User: The target is the outer membrane lipoprotein carrier protein LolA from Halopseudomonas.

Target sequence: MRRLLLLVAMVFSLPAAAELDSTTLGAQLAEHSPQCSHFAQTRWLDDLEAELASNGYFQRSDNALIWQTLTPVDSRLVLRADNPELPLAYQVILPVLNGLLGGDWAALQEHFSVELSGELGDWQAALKPTDSVVAERLKHLQVRGGEQVRQLQIDFVSGDRMTLQLSPADCAALPGDSGAS

Starting minibinder: QAEFRFLLFSEEEYPSIKRAVTLYKKYPGDPDAEREIERIRAGMPPETQAYLDALLERIEERRAQ

In silico complex, binder last:
């Protein structure tokens, strides 16, 4: 009696990217993203062929992003989502910043294709514009984080590049905190 | 107030910044260029002067490399 041994070729499926669900990641960011964060910005200004660094903090609220630069200049910018008088570049970038920092990835995917990789504790996202209004200004975004966004890189169509390094901050401990209302 | 160029300086001030940076890069050490850069800079608001100074400092650092 001949017993046929079936060689089951076990394909070791490496988890070929633990494909993160954008809904799950969005919920994690919405739950854990800080109201206040320190930033370190590096900016390449392509037509000037020059680089600029800036540092400060931002504050998120329900209807605004407050962007406080501390170096090289003490400057405060209030970015309201409902302000149609914002310059066009802010109108394009503000939804992107709010979506990334606040975890509204459904809104973000209305204007971008999102390729996620990694795991909820250490993930990467590659974003490319899917509509012409955004694509006229933004070429590519790269984002890294865990419970929170840690790093954002924006490549602009102009050839400019913006890199943000983020770390959580206590809103009560920030310089000029008395104006945070 | 910082208005525009992606969270930096306003579009209204950009042409003056670009002209000053262009002169600085194209004519290093030229007294006529230095005088014109200072004239442009003196007409800027203090915030814009600070951004220009940071840009020129960074350009000078790159030359030293």
């Amino acid at each position: 009696m001949r017993r046929l041994l079936l060689l089951v070729a076990m394909v070791f499926s490496l988890p070929a990217a633990a494909e993160l669900d954008s809904t799950t990641l969005g919920a994690q960011l919405a739950e854990h993203s800080p109201q206040c964060s320190h930033f370190a910005q590096t900016r390449w200004l392509d037509d000037l062929e020059a680089e600029l660094a800036s540092n400060g903090y931002f504050q998120r609220s329900d209807n605004a992003l407050i962007w406080q630069t501390l170096t090289p200049v003490d400057s405060r910018l209030v970015l309201r989502a409902d302000n149609p008088e914002l310059p066009l570049a802010y109108q394009v970038i503000l939804p992107v910043l709010n979506g990334l920092l606040g975890g509204d990835w459904a809104a973000l995917q209305e204007h971008f294709s999102v390729e996620l990789s990694g795991e909820l504790g250490d993930w990467q996202a590659a974003l490319k514009p899917t509509d012409s209004v955004v694509a006229e200004r933004l070429k590519h975004l790269q984002v890294r984080g865990g419970e929170q966004v840690r790093q954002l890189q924006i490549d602009f169509v102009s050839g400019d590049r913006m890199t943000l390094q983020l770390s959580p901050a206590d809103c009560a401990a920030l310089p000029g905190d008395s104006g945070a209302s | 107030q910082a208005e525009f160029r992606f969270l930096l300086f306003s579009e209204e001030e950009y042409p003056s910044i670009k002209r000053a940076v262009t002169l600085y890069k194209k004519y290093p050490g030229d007294p006529d260029a230095e005088r014109e850069i200072e004239r442009i800079r003196a007409g800027m608001p203090p915030e814009t002067q600070a951004y220009l100074d940071a840009l020129l400092e960074r350009i000078e650092e790159r030359r030293a490399q």

Expert: Every structure and effect on binding described here comes from computation, not experiment.

User: What does Y14L, in the binder's first helix, do?

Expert: It gives a predicted loss. Tyr14 hydrogen-bonds to the target's Asp47 and rests against Leu48, whereas leucine finds no lasting contact. The binder shifts, and its Arg5 loses salt bridges to the target's Asp47 and Asp160. Leucine may be too short here.

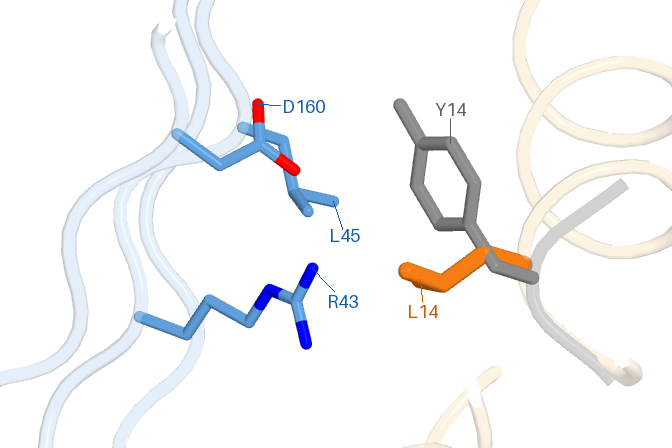
Y14L, with the old binder laid onto the new pose: old side chain gray, new one orange, and target Arg43, Leu45 and Asp160 blue. In every panel, a dashed line is a polar contact in that particular model; the discussion ignores those that don't recur across predictions.

User: What about Y14I together with R58K in the third helix?

Expert: The pair is computed to be strongly unfavorable. It replaces both the tyrosine ring and the arginine that pairs with the target's Glu51. The variant cannot be placed reliably, and neither mutation can be blamed alone.

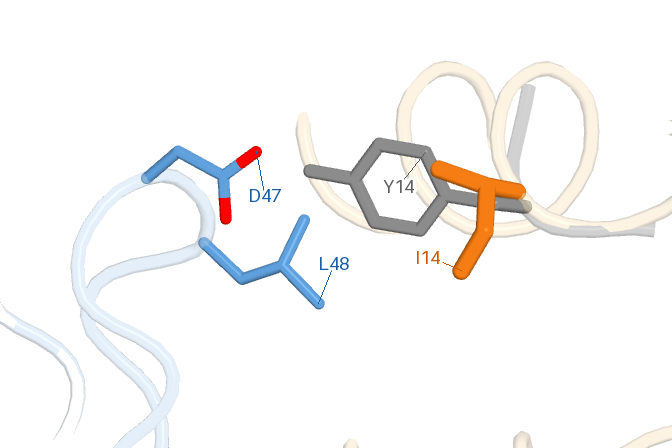
Y14I laid onto the earlier pose, beside target Asp47 and Leu48.

User: How does E47R, in the third helix, fare?

Expert: It brings a predicted gain and becomes the current lead. Both side chains lie against the target's Val73, and some packing disappears elsewhere, so the contacts do not explain the gain. A positive charge may better suit the target's nearby Asp74.

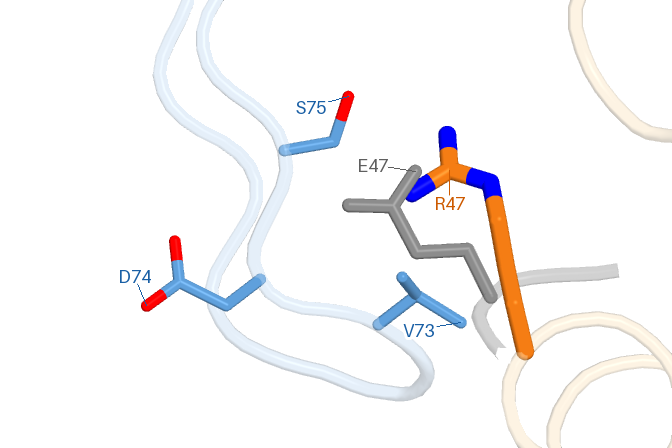
E47R with target Val73, Asp74 and Ser75.

User: And F4I, in the binder's N-terminal loop?

Expert: The prediction is essentially unchanged, so Phe4 stays. In the current lead it hydrogen-bonds through the backbone to the target's Arg43 and touches Ala89 and Phe156. Isoleucine keeps none of this, suggesting those contacts are dispensable.

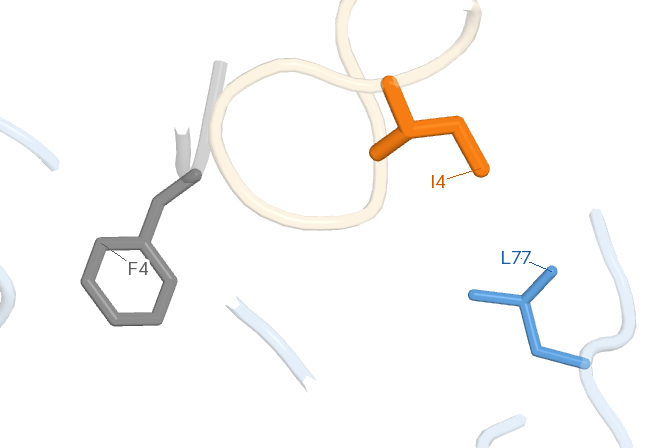
F4I near target Leu77, with the old binder laid onto the new pose.

User: The next round combines Y51R and R58K in the third helix. What happens?

Expert: They are computed to be neutral and are not kept. Tyr51 covers the target's Leu52, Pro72 and Val73, while arginine reaches only Val73. Lys58 still touches the target's Glu51 but lacks the salt bridge. New contacts, including a hydrogen bond from binder Arg47 to the backbone of target Asp74, may compensate.

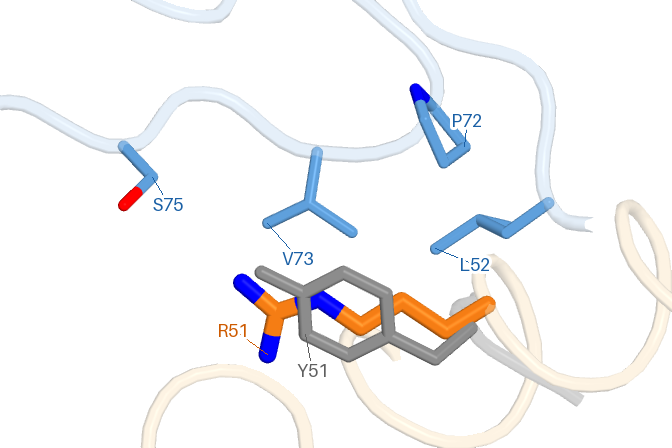
Y51R with target Leu52, Pro72, Val73 and Ser75.

User: What about I17D with K18W, in the first helix?

Expert: The result is a large predicted loss, with no dependable pose. In the current lead, Lys18 lies against the target's Leu48 and Ile17 grazes it. Adding an acid and removing a positive charge near the target's Asp47 and Glu49 could be repulsive, and tryptophan may not fit, but the effects cannot be separated.

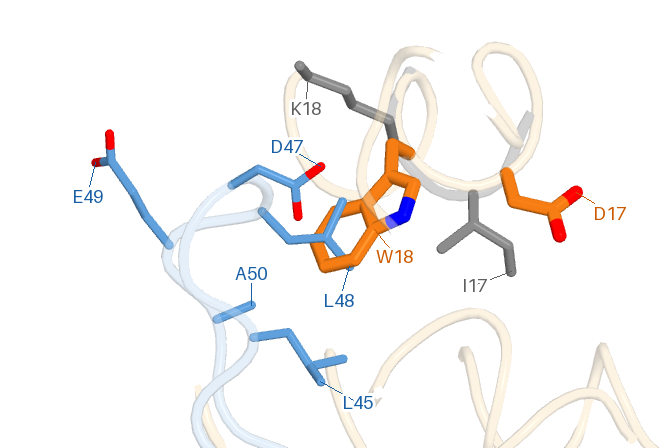
I17D and K18W laid onto the earlier pose, near target Asp47, Leu48 and Glu49.

User: What does K25P do in that same helix?

Expert: It is computed to be unfavorable. Lys25 forms a salt bridge with the target's Glu49 and hydrogen-bonds to its backbone. Proline does neither and may also strain the helix. Binder Arg62 loses its salt bridge to target Glu51 as well.

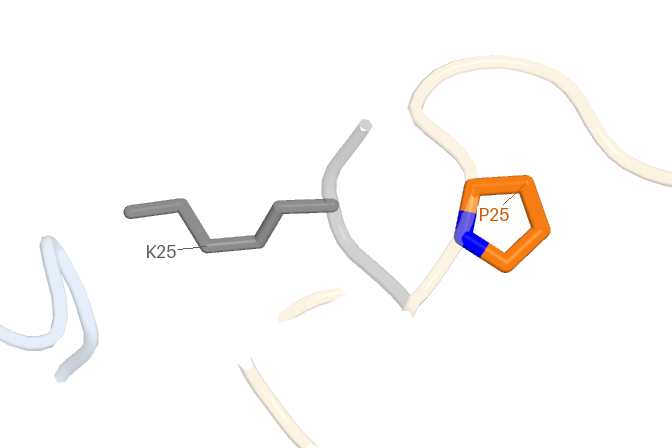
K25P, with the old binder laid onto the new pose.

User: And F4I combined with L7F, in the loop?

Expert: That gives a predicted loss. Leu7 touches only the target's Tyr90, while phenylalanine also reaches Trp67, Leu79, Leu97 and Met162. Ile4 keeps contact with the target's Arg43 and Phe156 but not Ala89. The contacts do not explain the loss, though F4I alone is neutral, which points to L7F or the combination.

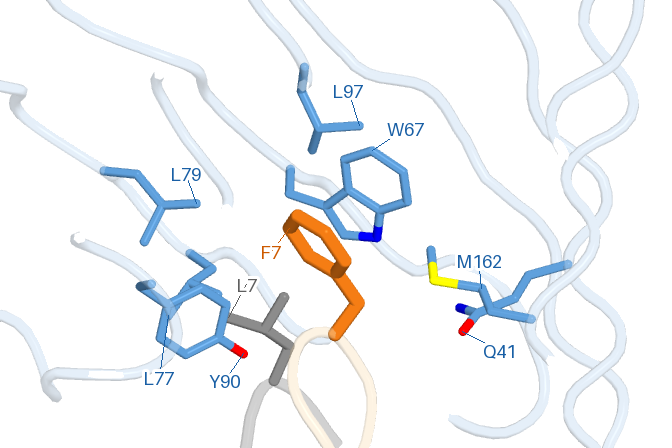
L7F among target Trp67, Leu79, Tyr90, Leu97 and Met162, with the old binder laid onto the new pose.

User: How about R62L, late in the third helix?

Expert: Predicted binding holds level, and the current lead stands. Arginine's salt bridge to the target's Glu51 gives way to a glancing contact. That bridge seems expendable, perhaps because binder Arg58 pairs with the same glutamate.

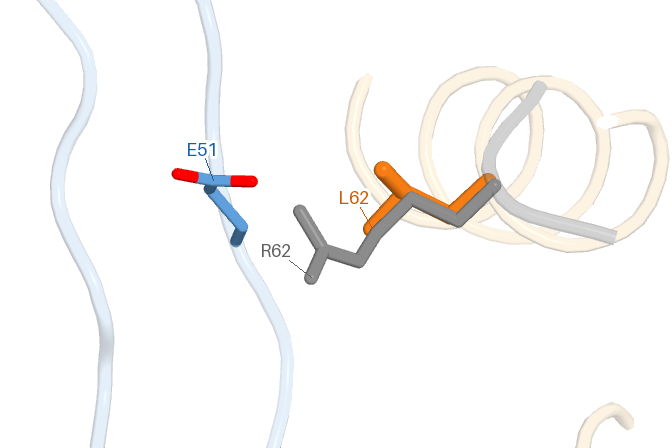
R62L with target Glu51.

User: What does A54W do in the middle of that helix?

Expert: It is computed to be highly unfavorable. Ala54 sits against the target's Pro72. Tryptophan also reaches Leu52 and Ala53, but the binder moves, and its Phe4 leaves the target's Ala89 and Phe156. The ring probably needs more room than this spot offers.

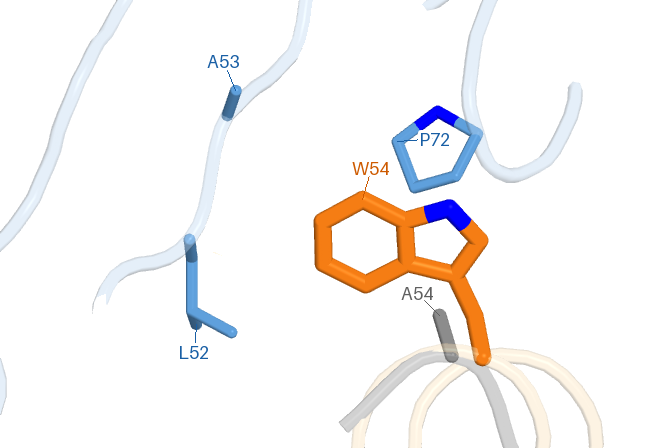
A54W with target Leu52, Ala53 and Pro72, with the old binder laid onto the new pose.

User: And A54V?

Expert: Valine gives a predicted loss, though a smaller one than tryptophan. It touches the target's Leu52 instead of Pro72, the pose shifts, and binder Lys25 loses its hydrogen bond to target Glu49. Even modest bulk appears to displace the helix.

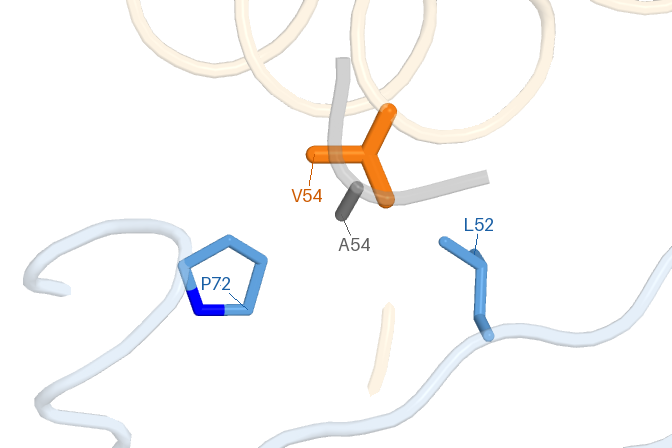
A54V with target Leu52 and Pro72.

User: What happens with Y14F in the first helix?

Expert: It is computed to be favorable and joins E47R in the current lead. Phenylalanine gives up the hydrogen bond to the target's Asp47 but still lies against Asp47 and Leu48, and binder Ile17 settles onto that leucine. Given the loss with Y14L, the aromatic ring seems to be what matters.

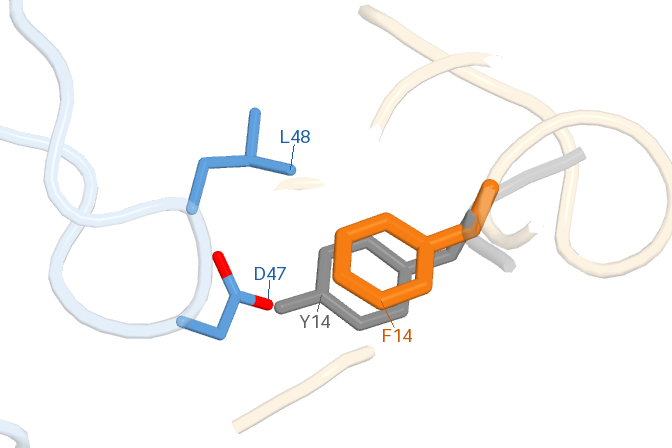
Y14F with target Asp47 and Leu48.

User: How does R58M, in the third helix, fare?

Expert: It causes a large predicted loss. Methionine still touches the target's Glu51 but cannot form arginine's salt bridge. Positive charge probably matters here: lysine is tolerated alongside Y51R even without the bridge, although its pairing with Y14I fares badly.

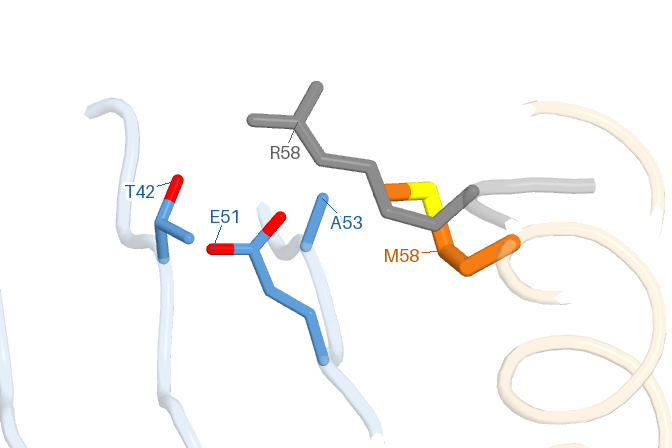
R58M with target Thr42, Glu51 and Ala53.

User: And R5K, in the loop?

Expert: No appreciable change is predicted, so Arg5 stays. Lysine preserves the salt bridge to the target's Asp47, adds one to Asp160 and touches Leu45, while binder Phe4 loses contact with target Arg43. Either positive side chain seems to serve.

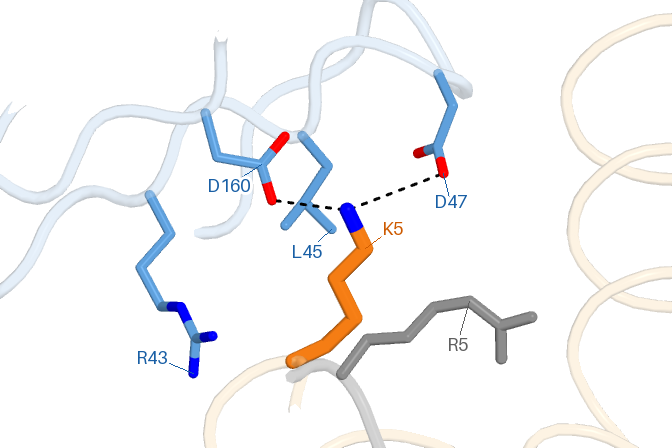
R5K with target Arg43, Leu45, Asp47 and Asp160.

User: What about F4L in the loop with A50K in the third helix?

Expert: Together they yield a predicted gain, and both enter the current lead. Like phenylalanine, Leu4 touches the target's Arg43, Phe156 and Asp160, but it adds Arg161, Met162 and a backbone hydrogen bond to Asp160. Binder Gln1 and Glu3 gain backbone hydrogen bonds to target Ser158 and Asp160, respectively. Lys50 rests on the target's Val73, which alanine only brushes. A better-seated loop may contribute, but this round isolates neither mutation.

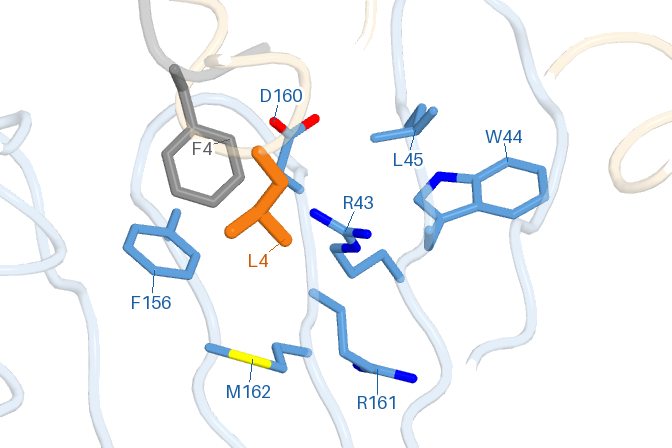
F4L with target Arg43, Phe156, Asp160, Arg161 and Met162, with the old binder laid onto the new pose.

User: What do Q1M, at the N-terminus, and A54I do together?

Expert: They are computed to be strongly unfavorable. Met1 loses the backbone hydrogen bond to the target's Ser158, while Ile54 touches target Leu52 as well as Pro72. The binder shifts, and its Glu3 lets go of the target's Arg137, Phe156 and Asp160. Crowding at position 54 would fit the earlier rounds, though Q1M may contribute.

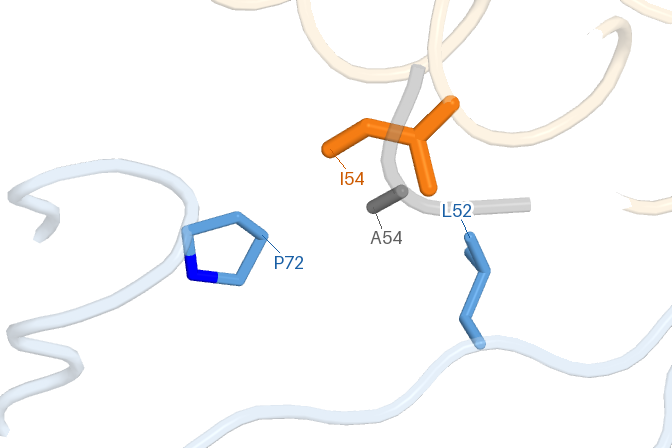
A54I with target Leu52 and Pro72.

User: Which design is best overall?

Expert: The one carrying F4L, Y14F, E47R and A50K, which shows a large predicted gain over the start and a confidently modelled interface.

Final sequence: QAELRFLLFSEEEFPSIKRAVTLYKKYPGDPDAEREIERIRAGMPPRTQKYLDALLERIEERRAQ

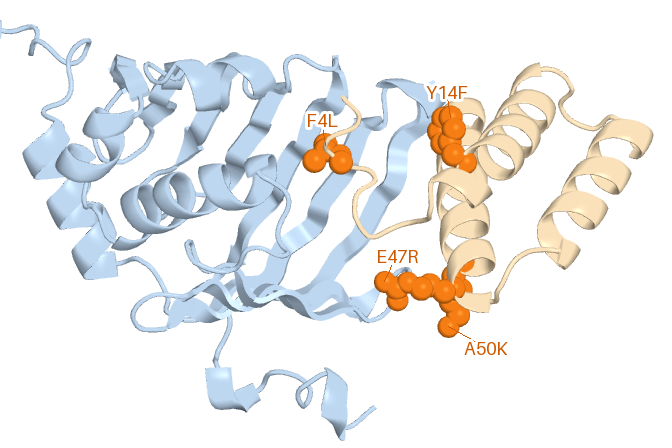
The final complex, with the target pale blue, the binder pale orange and the side chains that differ from the start as orange spheres.

User: What does this target want from a binder?

Expert: The predictions favor nonpolar packing flanked by positive charges along the target's stretch from Asp47 to Leu52. On the binder, that means an aromatic ring at 14, preferably phenylalanine, against target Leu48, lysine at 25 for target Glu49, and arginine at 58 for target Glu51.

Near the target's Pro72 and Val73, they favor a small alanine at binder position 54 and arginine over glutamate at 47. Leu4 and Lys50 are favored as a pair, with the binder's loop hydrogen-bonded to target Ser158 and Asp160. Binder position 5 accepts arginine or lysine, and 62 tolerates leucine.

The predictions argue against enlarging position 54, removing the charge at 58, losing the ring at 14, placing proline at 25, or combining Asp17 with Trp18. Extra hydrophobic contacts alone, as with Phe7 or Trp54, do not ensure a predicted gain.